A nanobody against a plasmid stabilization protein

The target, a plasmid stabilization protein from Hyphomicrobiales: MRVELAAKAESDLRDIALFIAADNPARAMSFYEELETACLELARFPERFQVIHSSDGAEIRRRVYGKYVILYRFFKIRIVVLRVVRGSINLDALFDGSDSEI

The starting nanobody: QVQLVESGGGLVQAGGSLRLSCAASGSIVSINDVGWYRQAPGKQRELVAAIYSDGDTYYADSVKGRFTISRDNAKNTVYLQMNSLKPGDTAVYYCNLAEIRGRNAEHYWGQGTQVTVSS

Folding the sequences together gives this model.
Amino acid sequence: MRVELAAKAESDLRDIALFIAADNPARAMSFYEELETACLELARFPERFQVIHSSDGAEIRRRVYGKYVILYRFFKIRIVVLRVVRGSINLDALFDGSDSEI
Amino acid sequence: QVQLVESGGGLVQAGGSLRLSCAASGSIVSINDVGWYRQAPGKQRELVAAIYSDGDTYYADSVKGRFTISRDNAKNTVYLQMNSLKPGDTAVYYCNLAEIRGRNAEHYWGQGTQVTVSS
Repeated sequence: MRVELAAKAESDLRDIALFIAADNPARAMSFYEELETACLELARFPERFQVIHSSDGAEIRRRVYGKYVILYRFFKIRIVVLRVVRGSINLDALFDGSDSEI
Repeated sequence: QVQLVESGGGLVQAGGSLRLSCAASGSIVSINDVGWYRQAPGKQRELVAAIYSDGDTYYADSVKGRFTISRDNAKNTVYLQMNSLKPGDTAVYYCNLAEIRGRNAEHYWGQGTQVTVSS
């Protein structure tokens, strides 16, 4: 079972680290590593996290990690991390028919 | 190589209890995350419970409060205590060990043990 990060998810991780680094550079680095690890851990029993969106057999699941949520797709032996965003972000807007935001 | 052997399945009346065991053997390196899956005839395999190396646990909603997963590290064995069994719990139960390998997890499966709950 393999975890891949989409380009937007990789950018999200960098943006989160940059945001934290403004006030705490050491914490920015450690938290980036925590989030990356949390993404990779999805290879272990990925069905345990809640489905938040389902469209024509495509399921998107959510793992909460602190103030953030990891959005991913799981199909067969592949896990694709789509986004890593603040939990306060309007997740419904991500699914308003724009695939580019996923 | 890792080998998993399930045991403890059988026939039980509704309301009864069973304790499944998953004994791991062979060359195991690292994190021991173990899940129990079940598959009823004509249905997809589903994750029922999991226990992680840090002791954290997961339960599917259908079994919460009735099933308990636990580990005995000295025996390299994971247990699934199943209480208040219902006919709907009838399935083949499989244990799965997940071993992290970089960006991948290697999954090892047991052969399964049949649980049959009669009304």

The site combined the target's N-terminal strand (M1 to E4), helix residues L40 and A43, and the loop from R44 to R48, along with strand residues E59 and F74. Numbering is sequential along each chain, not by an antibody scheme. All structures and binding outcomes here were computed predictions, not measurements. Each step altered the best nanobody so far, called the reference, and was compared with it.

1. The first substitution was A to I at position 105, in CDR3. The alanine had no contacts to speak of, since the starting design could not be placed reliably. The change was predicted to help binding and became the reference. I105 made a backbone hydrogen bond with target M1 and lay against A43 and R44, so its added bulk may have helped CDR3 settle.

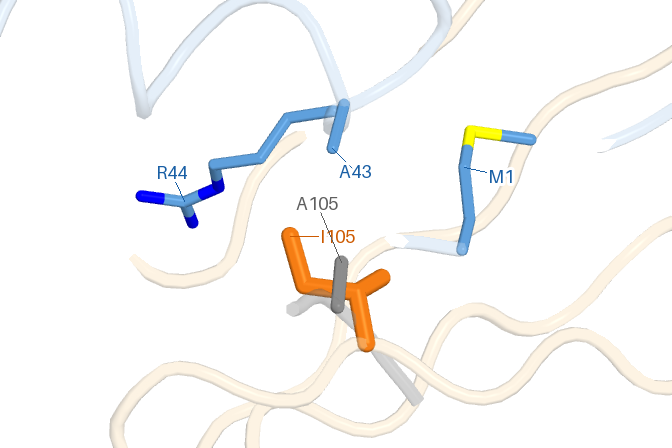
A to I at position 105 near target M1, A43 and R44, with the old side chain gray, the new one orange and target residues blue. Only one of the repeated predictions is pictured each time, with dashes for its possible hydrogen bonds; the description keeps to bonds found in a majority of the models.

2. Next came D to M at position 33 (CDR1) and Y to D at position 52 (CDR2). D33 had formed a salt bridge with target R44 and touched F45; Y52 had rested on R44, F45 and R48, hydrogen bonding to R48 and the R44 backbone. With both introduced, the modelled complex was far weaker, and the reference stayed. No dependable pose remained. A charge pair and an aromatic surface had gone together, so neither could be singled out.

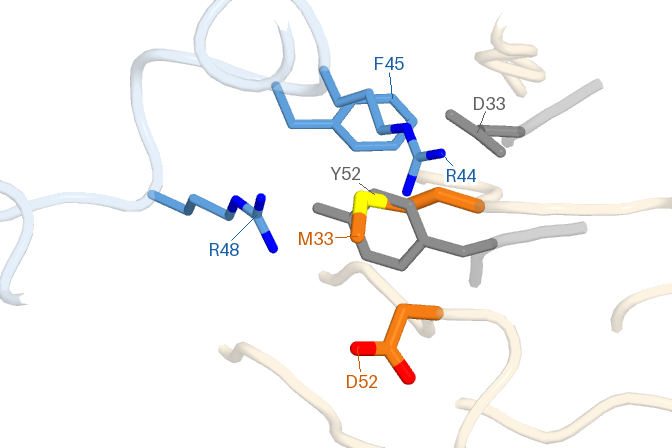
D to M at position 33 and Y to D at position 52, with target R44, F45 and R48.

3. This step put Y to E at position 58, in CDR2, where the ring had leaned on target R48. Afterwards the binder was expected to bind far more loosely, and the glutamate was dropped. The docking became uncertain. An acid beside arginine looks attractive, but it apparently could not replace the broad face of a ring.

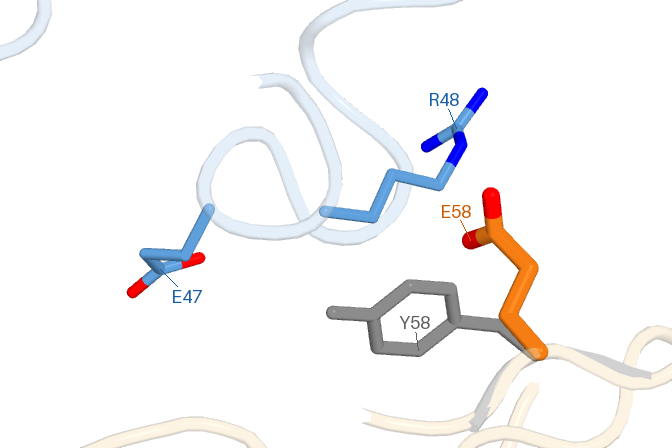
Y to E at position 58, laid onto the earlier pose, with target E47 and R48.

4. Consider A to G at position 50 (CDR2) with H to R at position 107 (CDR3). A50 had touched target F45, and H107 both M1 and F45. The pair improved predicted binding and was carried forward. R107 kept the M1 contact and gained a salt bridge with target E47, while G50 only grazed F45. Binder Y37 and N96 came off F45, and Y52 stopped resting on R48. The salt bridge plausibly outweighed those losses, though the two substitutions were not separated.

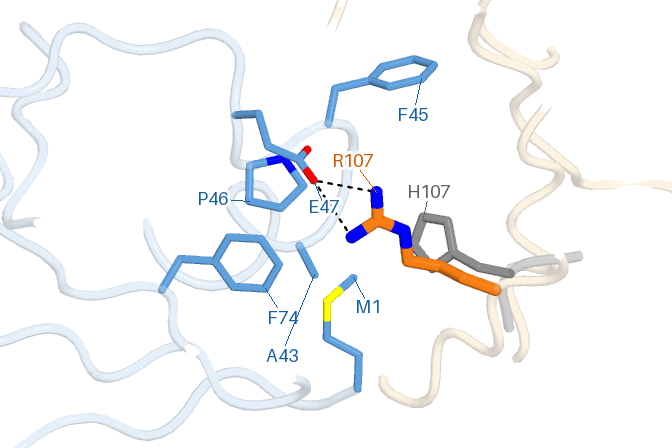
H to R at position 107, with target M1, A43, F45, P46, E47 and F74.

5. G to P at position 35 (CDR1) came with R to N at position 103 (CDR3). The glycine had just brushed target F45, and the arginine had lain against L40. The computed complex was much weaker, so neither was kept. It had no clear pose: proline may have distorted its strand, or asparagine may have been too short to reach L40.

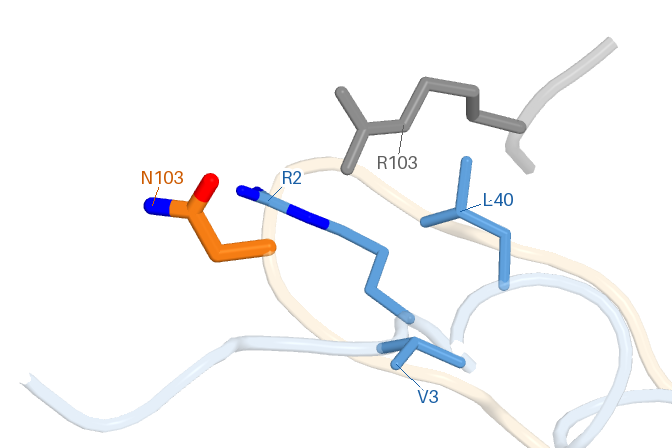
R to N at position 103, laid onto the earlier pose, with target R2, V3 and L40.

6. Here the substitutions were D to E at position 33 and Y to L at position 52. D33 had paired with target R44 and touched F45; Y52 had covered both and hydrogen bonded to R48. Predicted binding fell sharply, and the reference stood. The binder could no longer be placed with confidence. Glutamate keeps the charge but extends its reach, while leucine lacks both ring and hydroxyl, and either might have spoiled the fit.

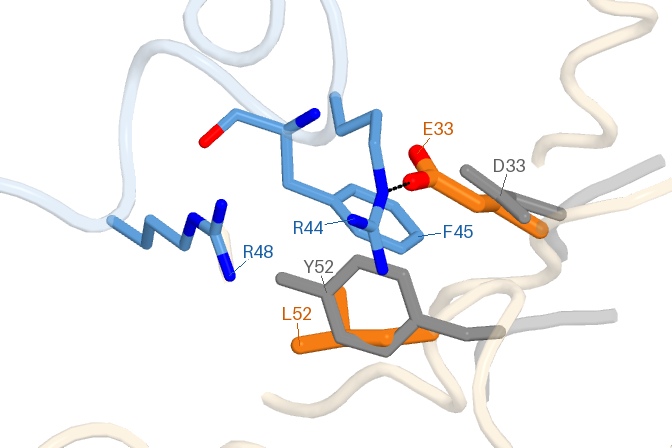
D to E at position 33 and Y to L at position 52, with target R44, F45 and R48.

7. I to A at position 105 restored the starting residue. The isoleucine had touched target A43 and made a backbone hydrogen bond with M1. The reversal was predicted to help, and it became the reference. A105 kept that bond and let go of A43, while binder R103 gained a backbone hydrogen bond with target V3 and contact with R2, despite their like charges. With G50 and R107 now present, the smaller side chain perhaps let CDR3 lie closer along the target's strand.

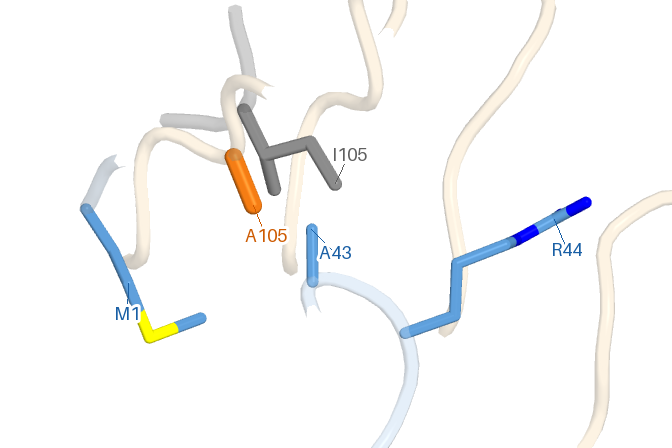
I to A at position 105, with target M1, A43 and R44.

8. Y to G at position 58 removed the side chain that had rested on target R48. The modelled complex was far weaker, and tyrosine was retained. No convincing pose emerged, which suggested that the ring was an important support for this interface.

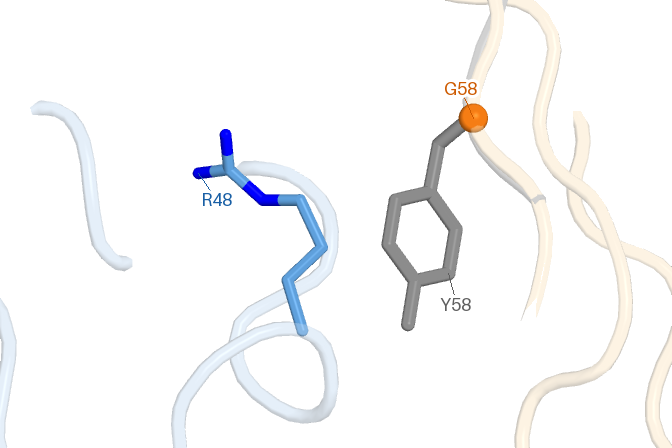
Y to G at position 58, laid onto the earlier pose, with target R48.

9. The next substitution was I to S at position 100, in CDR3, where isoleucine had sat against target R44. After it, the binder was expected to bind more loosely, and the reference was unchanged. Serine scarcely reached R44, and binder R103 lost contact with target R2. The aliphatic stem of R44 probably favored a nonpolar neighbor with some bulk.

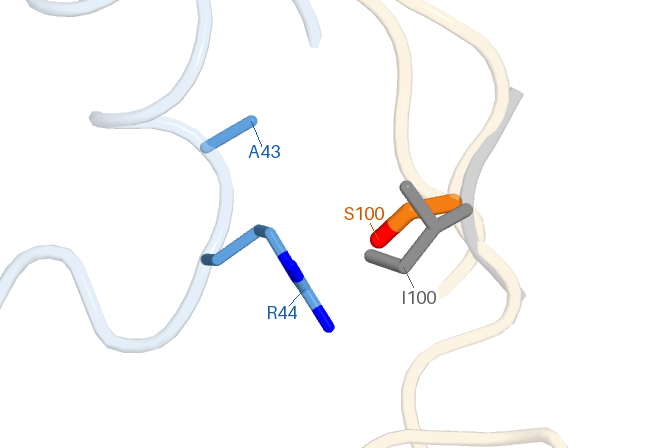
I to S at position 100, with target A43 and R44.

10. Take Y to R at position 58, again replacing the ring beside target R48. It hurt predicted binding badly and was discarded. R58 still lay against R48, but put two positive charges close together. Repulsion may have contributed, although the missing ring was the feature shared with the glutamate and glycine variants.

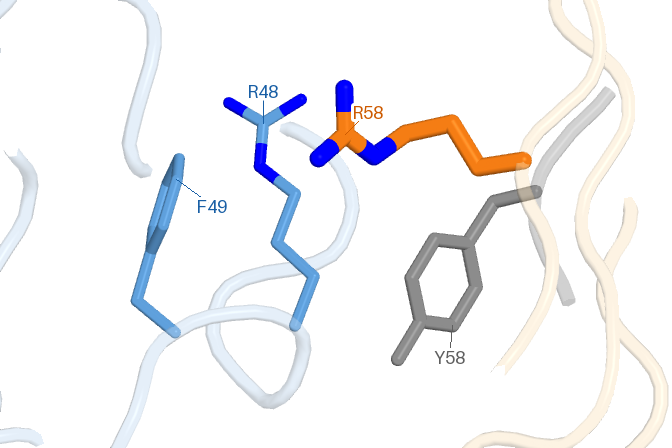
Y to R at position 58, with target R48 and F49.

11. R to E at position 103 reversed a charge close to target R2. The arginine had touched R2, V3 and L40 and hydrogen bonded to the V3 backbone. With glutamate, the computed complex was much weaker, so arginine stayed. E103 hardly met R2, and the pose shifted. Binder D54 replaced D33 as the salt-bridge partner of target R44; binder S53 lost its hydrogen bond to R44; and binder Y52 traded its bond to R48 for bonds to the A43 and F45 backbone. Arginine's reach and packing seemed to matter more than the charge clash.

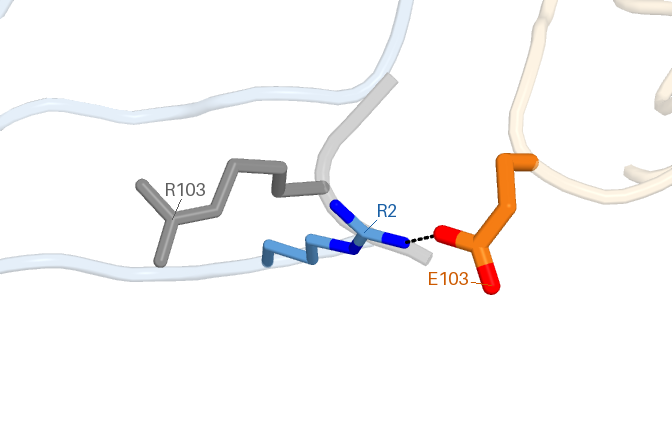
R to E at position 103, with the old binder laid onto the new pose, beside target R2.

12. Y to W at position 52 enlarged a ring that had touched target R44 and F45 and hydrogen bonded to R48. The binder was then predicted to bind less tightly, and the substitution was set aside. W52 contacted all three but lost the hydrogen bond, and binder R103 lost its R2 contact and backbone pairing with V3. Tyrosine's hydroxyl and size both appeared to suit this spot.

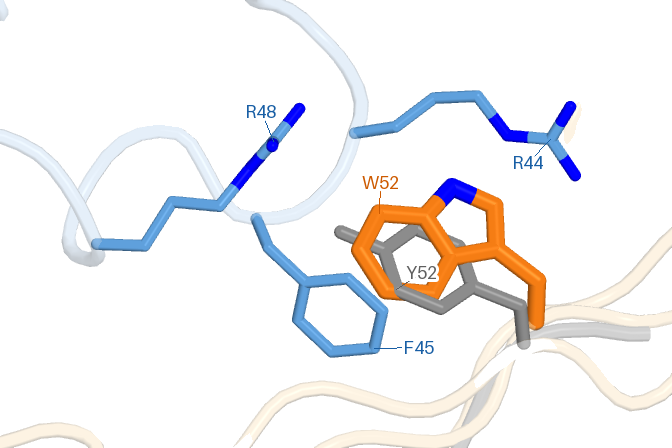
Y to W at position 52, with target R44, F45 and R48.

13. This step joined D to G at position 33 with I to L at position 100. Both old residues had met target R44, D33 through a salt bridge, and D33 had also touched F45. Predicted binding suffered greatly, and the reference held. The pose was no longer well defined. Losing the salt bridge was the obvious suspect, but leucine's different branching could not be excluded.

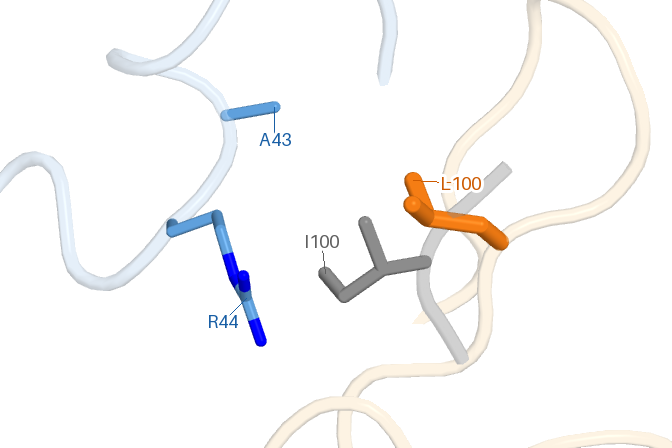
I to L at position 100, laid onto the earlier pose, with target A43 and R44.

14. I to V at position 100 was paired with E to D at position 106, both in CDR3. I100 had lain against target R44, whereas E106 had no stable partner. The modelled complex was tighter, and this became the reference. V100 still touched R44, and D106 likewise had no lasting contact. The contacts did not explain the gain or show which substitution produced it.

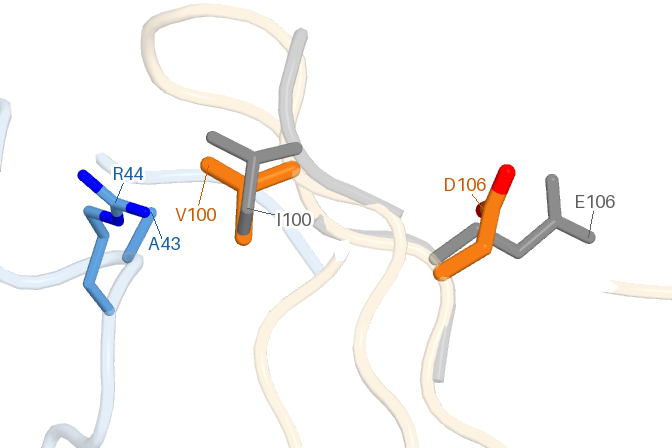
I to V at position 100 and E to D at position 106, with target A43 and R44.

15. Then came Y to R at position 52 and R to N at position 107. Y52 had engaged target R44, F45 and R48, while R107 had touched M1 and paired with E47. Expected binding was far looser, and both were rejected. No reliable pose was found. A positive charge near two target arginines and the loss of the E47 salt bridge were each plausible causes.

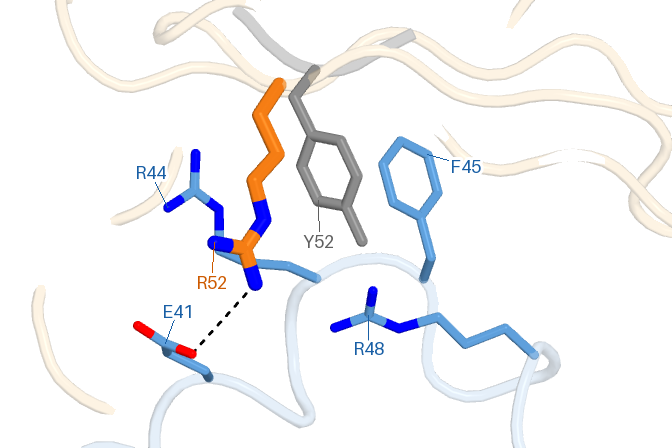
Y to R at position 52, with target E41, R44, F45 and R48.

16. Consider N to Y at position 104, in CDR3, with R to L at position 107. N104 had hydrogen bonded to target R2, and R107 had spanned M1 and E47. The pair was predicted to harm binding severely and was not kept. The binder's placement became doubtful. Leucine cannot form a salt bridge, and tyrosine may have crowded the strand.

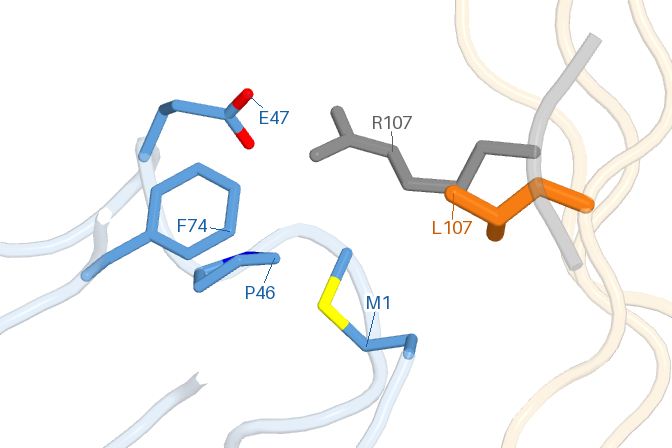
R to L at position 107, with target M1, P46, E47 and F74.

17. R to F at position 107 was made alone, replacing the partner of target M1 and E47. The computed complex was far weaker, and arginine remained. Again there was no trustworthy pose. A ring might suit methionine but offers E47 no charge, so this single change pointed to the salt bridge as important.

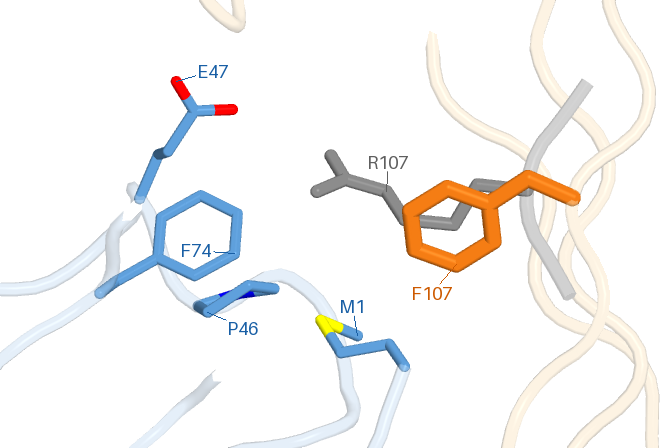
R to F at position 107, with target M1, P46, E47 and F74.

18. V to E at position 34 (CDR1) accompanied I to L at position 51 (CDR2). Both old residues had only skimmed target F45. The binder was predicted to bind more loosely, and the reference stayed. The new residues skimmed F45 too, so contacts offered no explanation. These positions usually face the nanobody's core, where a charge could be disruptive.

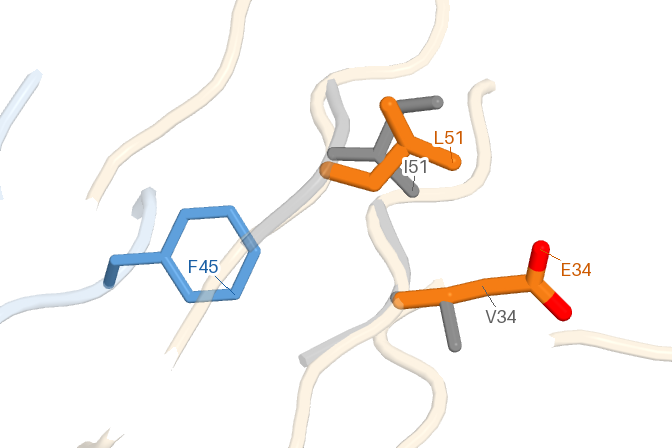
V to E at position 34 and I to L at position 51, with target F45.

19. Take G to Y at position 50 with Y to L at position 58. G50 had grazed target F45; Y58 had rested on R48 and hydrogen bonded to its backbone. Predicted binding dropped steeply, and neither was adopted. The pose could not be established. Tyrosine at 50 may have crowded F45, and leucine at 58 again removed the ring.

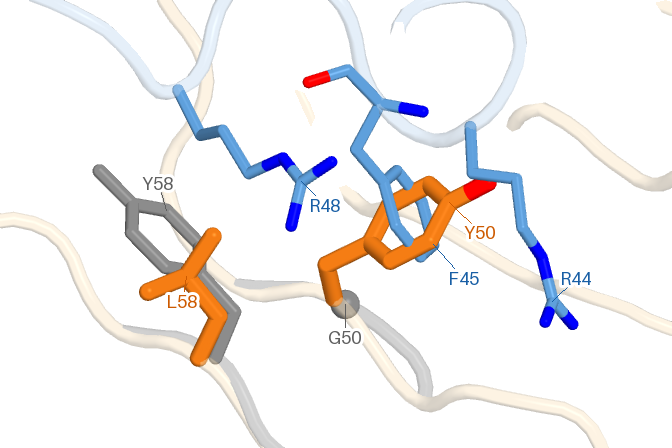
G to Y at position 50 and Y to L at position 58, laid onto the earlier pose, with target R44, F45 and R48.

The best design was the reference from step 14, with a confidently modelled interface and far better predicted binding than the start. It carried G50, V100, D106 and R107, with position 105 back at alanine.

Its sequence: QVQLVESGGGLVQAGGSLRLSCAASGSIVSINDVGWYRQAPGKQRELVAGIYSDGDTYYADSVKGRFTISRDNAKNTVYLQMNSLKPGDTAVYYCNLAEVRGRNADRYWGQGTQVTVSS

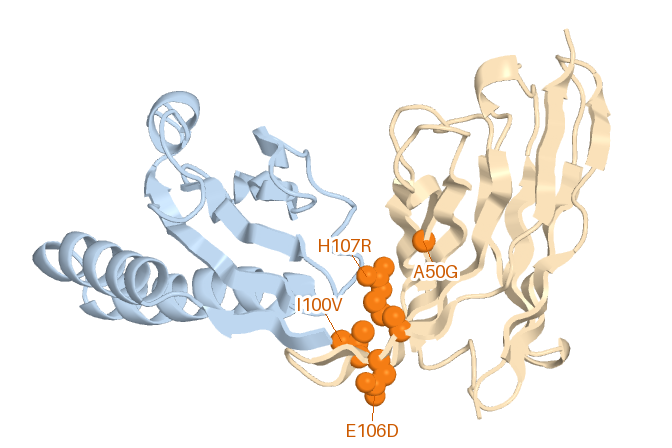
The final complex, with the target pale blue, the binder pale orange and side chains that differ from the start as orange spheres.

On this target, the predictions favored a binder that gripped the R44 to R48 loop while pairing CDR3 with the N-terminal strand. Around target R44, they favored an acid at binder position 33 (though it was never varied alone), a hydrogen bond from S53, and valine or isoleucine at 100. Tyrosines at 52 and 58 supplied rings and hydrogen bonds for target R48, with Y52 also covering R44 and F45. Target E47 was best served by arginine at 107, supported by framework Y37 and L47. Along the target's strand, the favored arrangement had a long arginine at 103 reaching V3 and L40, N104 bonding to R2, and a small residue at 105 pairing its backbone with M1.

The predictions argued against replacing either tyrosine, removing the charge at 107, or putting a small polar residue at 100. They also warned against choosing by charge alone: glutamate at 58 or 103, each beside a target arginine, was predicted to bind far worse than the residue it replaced.